The target is a bacterial polymerase nucleotidyl transferase domain-containing protein: MIAQKSDKTGYTKPSQTENMLHLSTVPHQAIEAFCRKHHVRRLSLFGSAARGELRPESDVDVLVEFQAEARVGFLELSRMQRELTEIFHRPVDLVPRAGLKPAIREQILEEEVVLYAA

The starting antibody Fv, with each chain numbered sequentially and its residues marked HC (heavy) or LC (light) to distinguish them from the target's, is: VH: QVQLVQSGAEVKKPGSSVKVSCKASGYTFYGIRDSWVRQAPGQGLEYLGIINPDTGGTNYNEKFKGRVTITADKSTSTAYMELSSLRSEDTAVYYCARLEYELFFFDWTIAVWGQGTMVTVSS VL: DVVMTQSPLSLPVTLGQPASISCRSSQSLLRSNGNNNLYWFQQRPGQSPRRLIYKASIRASGVPDRFSGSGSGTDFTLKISRVEAEDVGVYYCMQDRQRPYTFGQGTKLEIK

Backbone model:
């Protein structure tokens, strides 16, 4: 997938039609493989990305829920965060669902974007 | 790709309720929302509300003051809209519209509409 | 609520000629992500709405390239470079910048 952004230097940016073709080929398989590899039960977007308010400089907030028997430490979480950054082509802030207060979980129910569920 | 097929036309009396179904077929990769919009004869379009079928979260247009209830059944890929305390001005075509998340843009779009369900409220 | 105002409301056009429809919003539709949350839908007689343009300027899959959208903030335009008989119908702009989602009144396009 190639995305060129032109500016005043004369670089050519992709057409609207090319952008739509890239949208249809976003690598859902990579997300699925990532979730199987890391024993993820559910992977979601929340926050500004989920609301369509993501600023260019902001991290993508990703919520992860692991399968019941999974044991995931800081090193694997860090690796997962780097892998997701490569998949999304944006910095990712990976948050385990277990670390959210119950009231916050309720508040994000409508906005949450589910990317994978086992 | 995704098709939305709605339940058939209904004729209702004032004061009753109607429940319209919207069944999705086809495949989506990411999160979805199912929204509901209506169109009275010869009038424009009006938003009723939206549901996240994956989580059950909803948002309603306050204009309907608790008369609208939107639900979803993931096992059958079907969303429902129920409008209670029907009045003659609720006569309209009711549409479901599916929002799909476009990961490239990190944003939602309405991707496809159902065929519409005519609801006629008359004595 | 965001008020969406279309003009003209009736648009007779000679076959093969260009057409232009204006949509204005009472509030900016530009979000912090740089997108304008504005759609154009086509509704042919007896049919459900069909998405033509989203994010103000992105043409939906399967929509002919004679359709284009432009504008930002509060002022948006749908253009049809060369009207064909199949283009007859009502065209709506819609915003999803904030809830409730709201629509313009519609523009009825007819062939003269």
């Amino acid at each position: 997938m190639i995305a060129q952004k032109s500016d005043k230097t004369g670089y050519t940016k992709p057409s609207q039609t090319e952008n739509m073709l890239h949208l249809s080929t976003v690598p859902h398989q990579a997300i699925e493989a990532f979730c199987r590899k890391h024993h993820v039960r559910r992977l979601s977007l929340f926050g500004s990305a989920a609301r369509g308010e993501l600023r260019p400089e902001s991290d993508v907030d990703v919520l992860v829920e692991f399968q019941a028997e999974a044991r995931v430490g800081f090193l694997e979480l860090s690796r997962m965060q780097r892998e997701l950054t490569e998949i999304f082509h944006r910095p990712v802030d990976l948050v385990p669902r277990a670390g959210l207060k119950p009231a916050i979980r309720e508040q994000i129910l409508e906005e949450e974007v589910v990317l994978y569920a086992a | 790709q995704v098709q939305l097929v709605q339940s058939g036309a209904e004729v209702k009396k004032p004061g009753s309720s109607v429940k319209v179904s919207c069944k999705a077929s086809g495949y989506t990769f990411y999160g979805i929302r199912d929204s509901w919009v209506r169109q009275a004869p010869g009038q424009g379009l009006e938003y009723l509300g939206i549901i996240n079928p994956d989580t059950g979260g909803t948002n309603y247009n306050e204009k309907f003051k608790g008369r609208v209830t939107i639900t979803a059944d993931k096992s059958t890929s079907t969303a429902y809209m129920e409008l209670s305390s029907l009045r003659s001005e609720d006569t309209a075509v009711y549409y479901c519209a599916r929002l799909e998340y476009e990961l490239f843009f990190f944003d939602w779009t309405i991707a496809v509409w159902g065929q519409g369900t005519m609801v006629t409220v008359s004595s | 609520d965001v008020v969406m105002t279309q003009s003209p409301l009736s648009l007779p056009v000679t076959l093969g000629q260009p057409a232009s429809i204006s949509c204005r919003s009472s509030q900016s539709l530009l979000r912090s992500n740089g997108n304008n949350n504005l759609y154009w839908f086509q509704q042919r007689p007896g049919q459900s709405p069909r998405r033509l343009i989203y994010k103000a300027s992105i043409r939906a899959s399967g929509v002919p390239d004679r359709f284009s959208g432009s504008g930002s903030g509060t002022d948006f335009t749908l253009k049809i470079s060369r009207v064909e008989a199949e283009d007859v119908g009502v065209y709506y702009c819609m915003q999803d910048r904030q809830r409730p989602y709201t629509f313009g009144q519609g523009t009825k396009l007819e062939i003269k």

All structures and effects on binding described here come from a prediction model, not from laboratory measurements.

Problem: The starting design is the first reference. Its LC S61, in CDR-L2, has no lasting contact with the target. What does LC S61G do?

Solution: Predicted binding is about the same, and the reference stays. Glycine does not engage the target either, so the hydroxyl probably contributes little here.

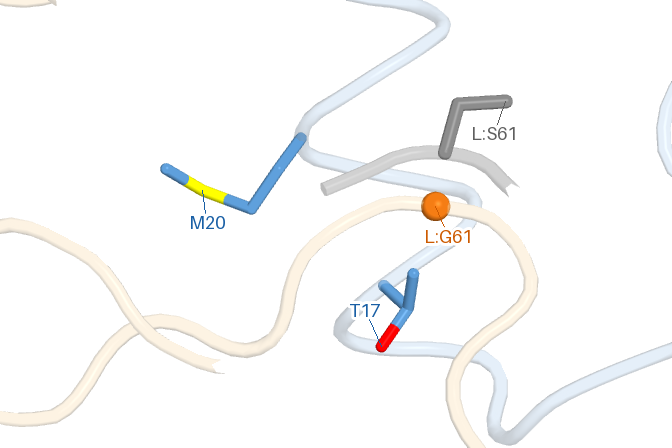
LC S61G near target T17 and M20, with the old side chain in gray, the new in orange and target residues in blue. Only one of the repeated predictions is pictured each time, with dashes for its possible hydrogen bonds; a bond that most other predictions lack is treated as absent in the text.

Problem: HC F106, in CDR-H3, rests against target L45, L54, V60, F88 and R90. How does HC F106Q fare?

Solution: The calculation strongly disfavors it, and it is dropped. The model cannot place this antibody reliably. A flexible, polar amide is probably a poor substitute for a ring in this largely hydrophobic pocket.

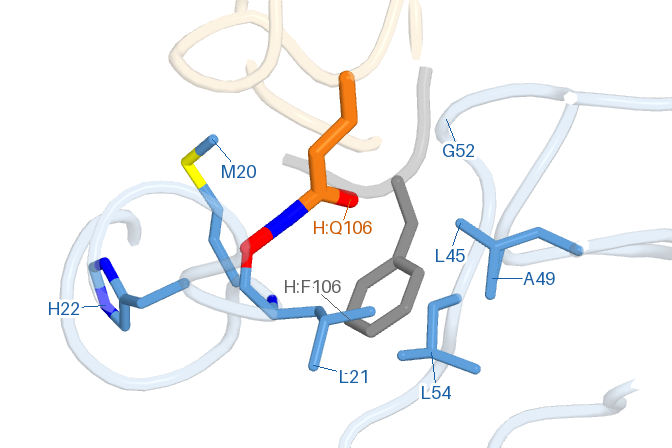
HC F106Q with target L45, A49, G52 and L54.

Problem: What if HC F106H puts a different ring in place of the one touching that pocket?

Solution: The variant is less likely to bind, by the model, and is set aside. The antibody shifts, and histidine trades the pocket contacts for a backbone hydrogen bond with target G52. HC Y30 and HC G31 lose their bonds to target H28 and V114. Imidazole may be too small and polar for the site.

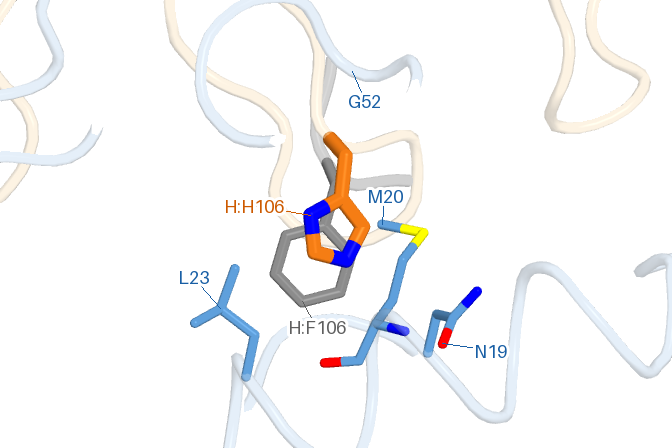
HC F106H, with the old binder overlaid on the new pose, near target N19, M20, L23 and G52.

Problem: HC F106Y adds a hydroxyl to the same pocket-filling ring. What follows?

Solution: This mutation is predicted to boost binding and enters the reference. In a shifted pose, tyrosine retains target L54, V60, F88 and R90 but leaves L45. HC F104 moves from target L23 to L21, and LC R51 gains a salt bridge with target E18. Taken together, the substitutions suggest that the pocket prefers a six-membered aromatic ring and has room for a polar tip.

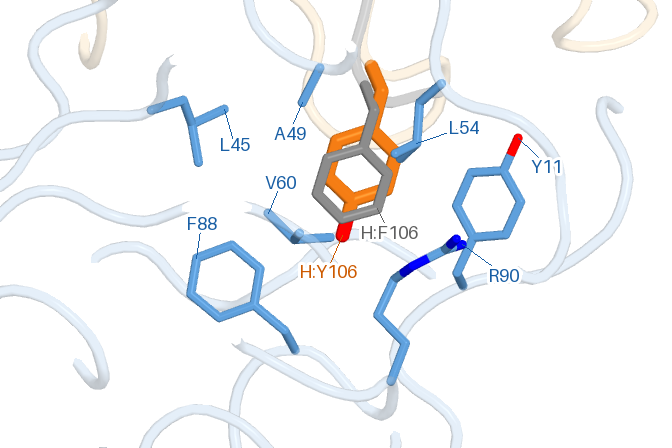
HC F106Y among target L45, L54, V60, F88 and R90.

Problem: HC L103 now touches target V26, while LC N33 only grazes target G52 and L54. What comes of HC L103F + LC N33D?

Solution: The pair is superior by the score, and both mutations carry forward. HC F103 reaches target V26, L45, F88 and L115, whereas LC D33 has no stable partner. Fuller coverage of a hydrophobic patch is a plausible cause, but this round cannot separate the two mutations.

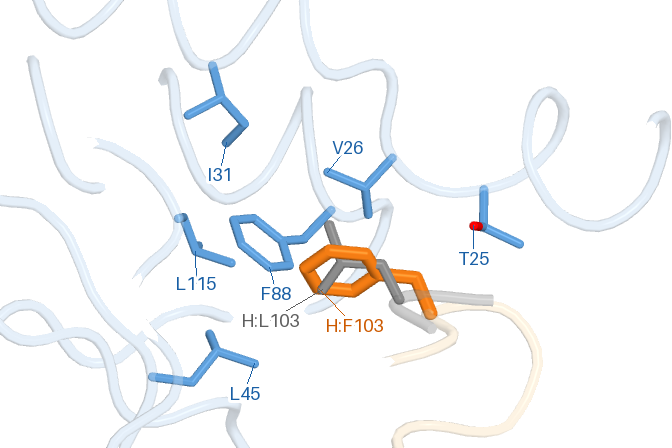
HC L103F with target V26, L45, F88 and L115.

Problem: HC R33, in CDR-H1, forms a salt bridge with target E110, leans on E111 and hydrogen-bonds to the backbone of both. How does HC R33K compare?

Solution: Lysine is expected to enhance affinity and joins the reference. It gives up the backbone bonds but lies along target E110 and keeps the salt bridge. Nearby, HC Y30 gains hydrogen bonds to the backbone of target V26 and H28. The slimmer cation may let the loop settle better while preserving the charge pair.

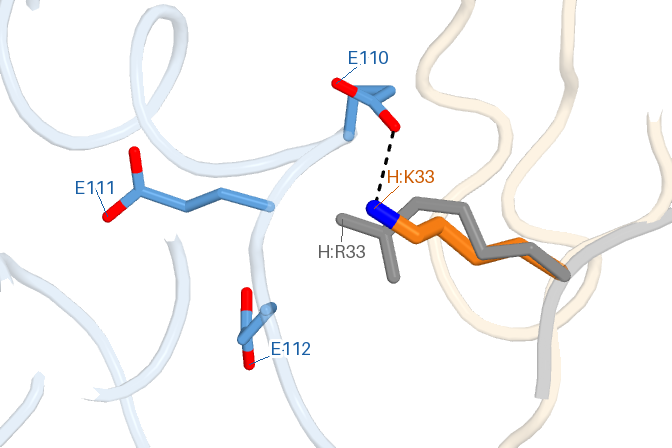
HC R33K beside target E110, E111 and E112.

Problem: HC F104 lies against target L21. What happens when HC F104G removes its side chain?

Solution: The calculation has no real preference, so the reference stands. The L21 contact disappears, as does the salt bridge from LC R51 to target E18, but HC E102 also escapes the like charge of E18. These changes may offset each other, or each may matter little.

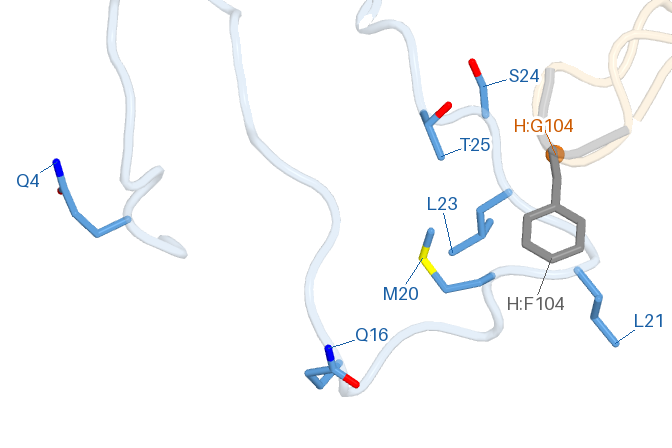
HC F104G near target M20, L21, L23 and S24.

Problem: HC F29, in CDR-H1, contacts target H28. What is the effect of HC F29L?

Solution: Expected affinity hardly moves, and the mutation is not kept. Leucine also reaches H28, which suggests that this contact does not require an aromatic ring.

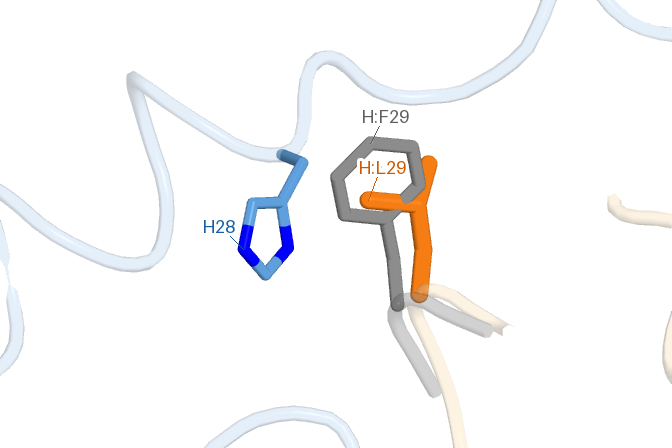
HC F29L beside target H28.

Problem: LC R31, in CDR-L1, touches target G52 and hydrogen-bonds to its backbone. How does LC R31S perform?

Solution: By the score it is level with the reference, which remains in place. Serine also bonds to the G52 backbone, so a small donor appears to serve as well as a long, charged one.

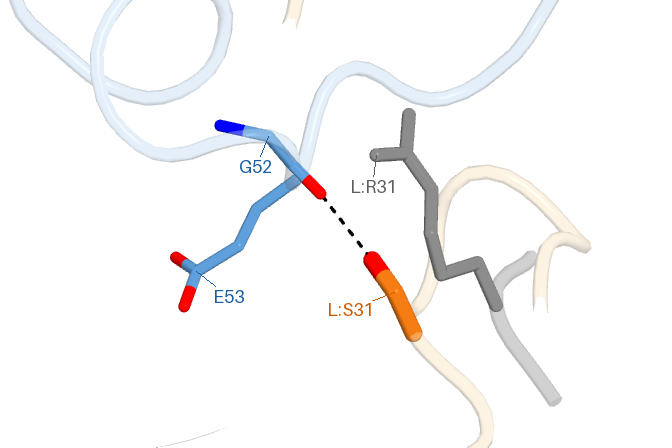
LC R31S with target G52 and E53.

Problem: HC Y30 sits against target H28 and L115 and bonds to the backbone of V26 and H28. What does removing its hydroxyl through HC Y30F do?

Solution: The variant is about as likely to bind, by the model, and tyrosine stays. The hydrogen bonds vanish while the ring still meets H28 and L115, so those bonds probably add little net stability.

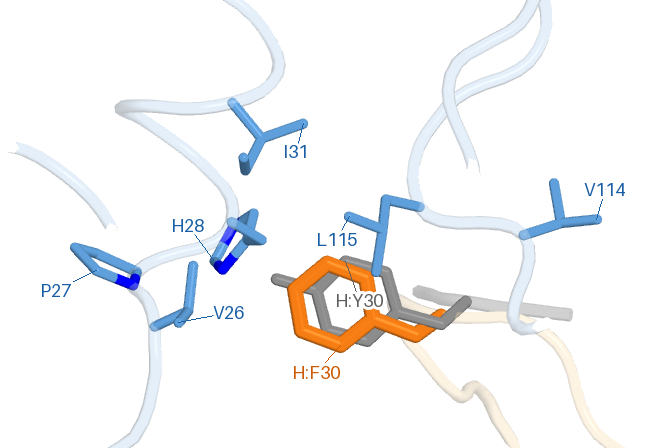
HC Y30F among target V26, H28 and L115.

Problem: LC R31 bonds to target G52, and LC S32 brushes target L54, R55 and P56. What results from LC R31S + LC S32K?

Solution: Predicted binding is essentially unchanged, and neither mutation is adopted. Serine keeps the G52 bond in an altered pose, while lysine lies against the similarly charged target R55. A new salt bridge between LC R97 and target E53 may help balance that repulsion and the loss of the bridge to target E18.

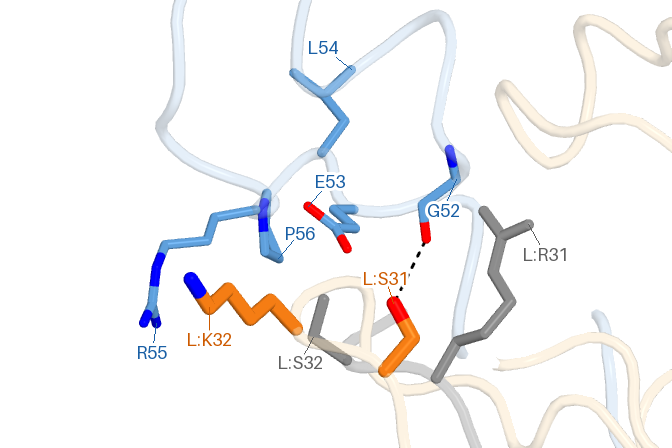
LC R31S + LC S32K along target G52 through P56.

Problem: HC F104M replaces the ring touching target L21 with a flexible thioether. How does it compare?

Solution: It is neither favored nor disfavored by the calculation, and the reference holds. Methionine meets target M20 and S24 instead, and the bridge to target E18 is lost. Together with the glycine result, this suggests that the ring is dispensable.

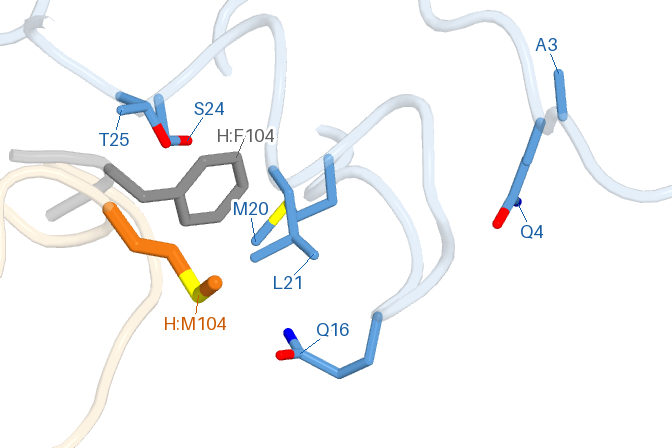
HC F104M near target M20, L21 and S24.

Problem: HC D107, in CDR-H3, nestles against target G52. What does HC D107Y bring?

Solution: It is predicted to diminish binding sharply and is discarded. Tyrosine only skims G52, the antibody repositions, and CDR-H1 loses hydrogen bonds to the backbone of target H28 and V114. The ring may be too bulky here, although the loss of negative charge could also matter.

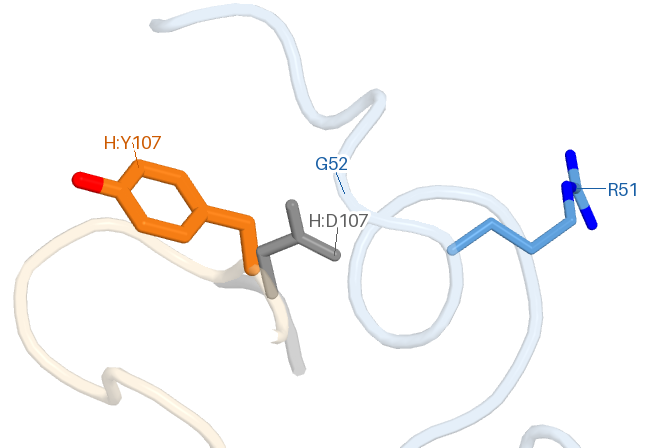
HC D107Y beside target R51 and G52.

Problem: HC F103 covers target V26, L45, F88 and L115, and HC F104 touches target L21. How does HC F103L + HC F104E fare?

Solution: This combination is inferior by the score, so the reference is retained. Leucine makes only glancing contact with L45 and F88, and glutamate scarcely reaches target S24. Since HC position 104 tolerates other changes, the smaller side chain at HC position 103 is a likely cause, but a penalty from the new charge cannot be excluded.

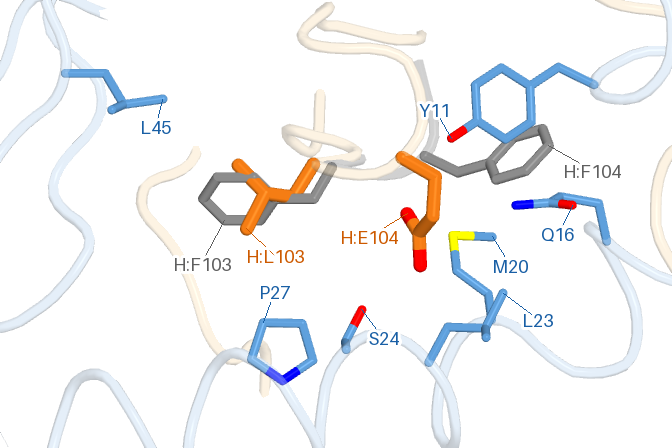
HC F103L + HC F104E with target M20, L23, S24 and L45.

The best design carries HC R33K + HC L103F + HC F106Y + LC N33D. It has a confidently modelled interface and is far superior to the start by the score. Its sequence is: VH: QVQLVQSGAEVKKPGSSVKVSCKASGYTFYGIKDSWVRQAPGQGLEYLGIINPDTGGTNYNEKFKGRVTITADKSTSTAYMELSSLRSEDTAVYYCARLEYEFFFYDWTIAVWGQGTMVTVSS VL: DVVMTQSPLSLPVTLGQPASISCRSSQSLLRSDGNNNLYWFQQRPGQSPRRLIYKASIRASGVPDRFSGSGSGTDFTLKISRVEAEDVGVYYCMQDRQRPYTFGQGTKLEIK

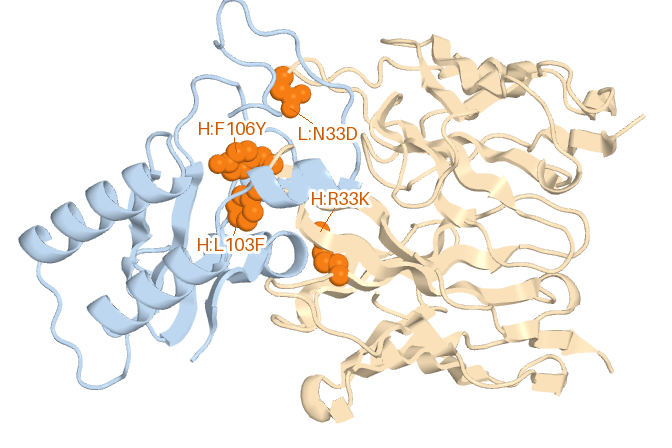
The final complex, with the target in pale blue, the binder in pale orange and side chains that differ from the start as orange spheres.

Against this target, the predictions favor an interface carried mainly by the heavy chain. At HC position 106 they prefer tyrosine, facing target L54, V60, F88 and R90. Phenylalanine appears to suit HC position 103, over target V26, L45, F88 and L115, though it is never tested alone. At HC position 33, lysine is preferred to arginine as the partner of target E110, and at HC position 107 the compact aspartate is preferred beside target G52.

HC positions 29, 30 and 104 and LC positions 31, 32 and 61 accept the conservative or other substitutions found neutral above, offering flexibility but no predicted gain. The calculations argue against smaller polar residues at HC position 106, a bulky ring at HC position 107, and shrinking HC position 103 while placing an acid next to it.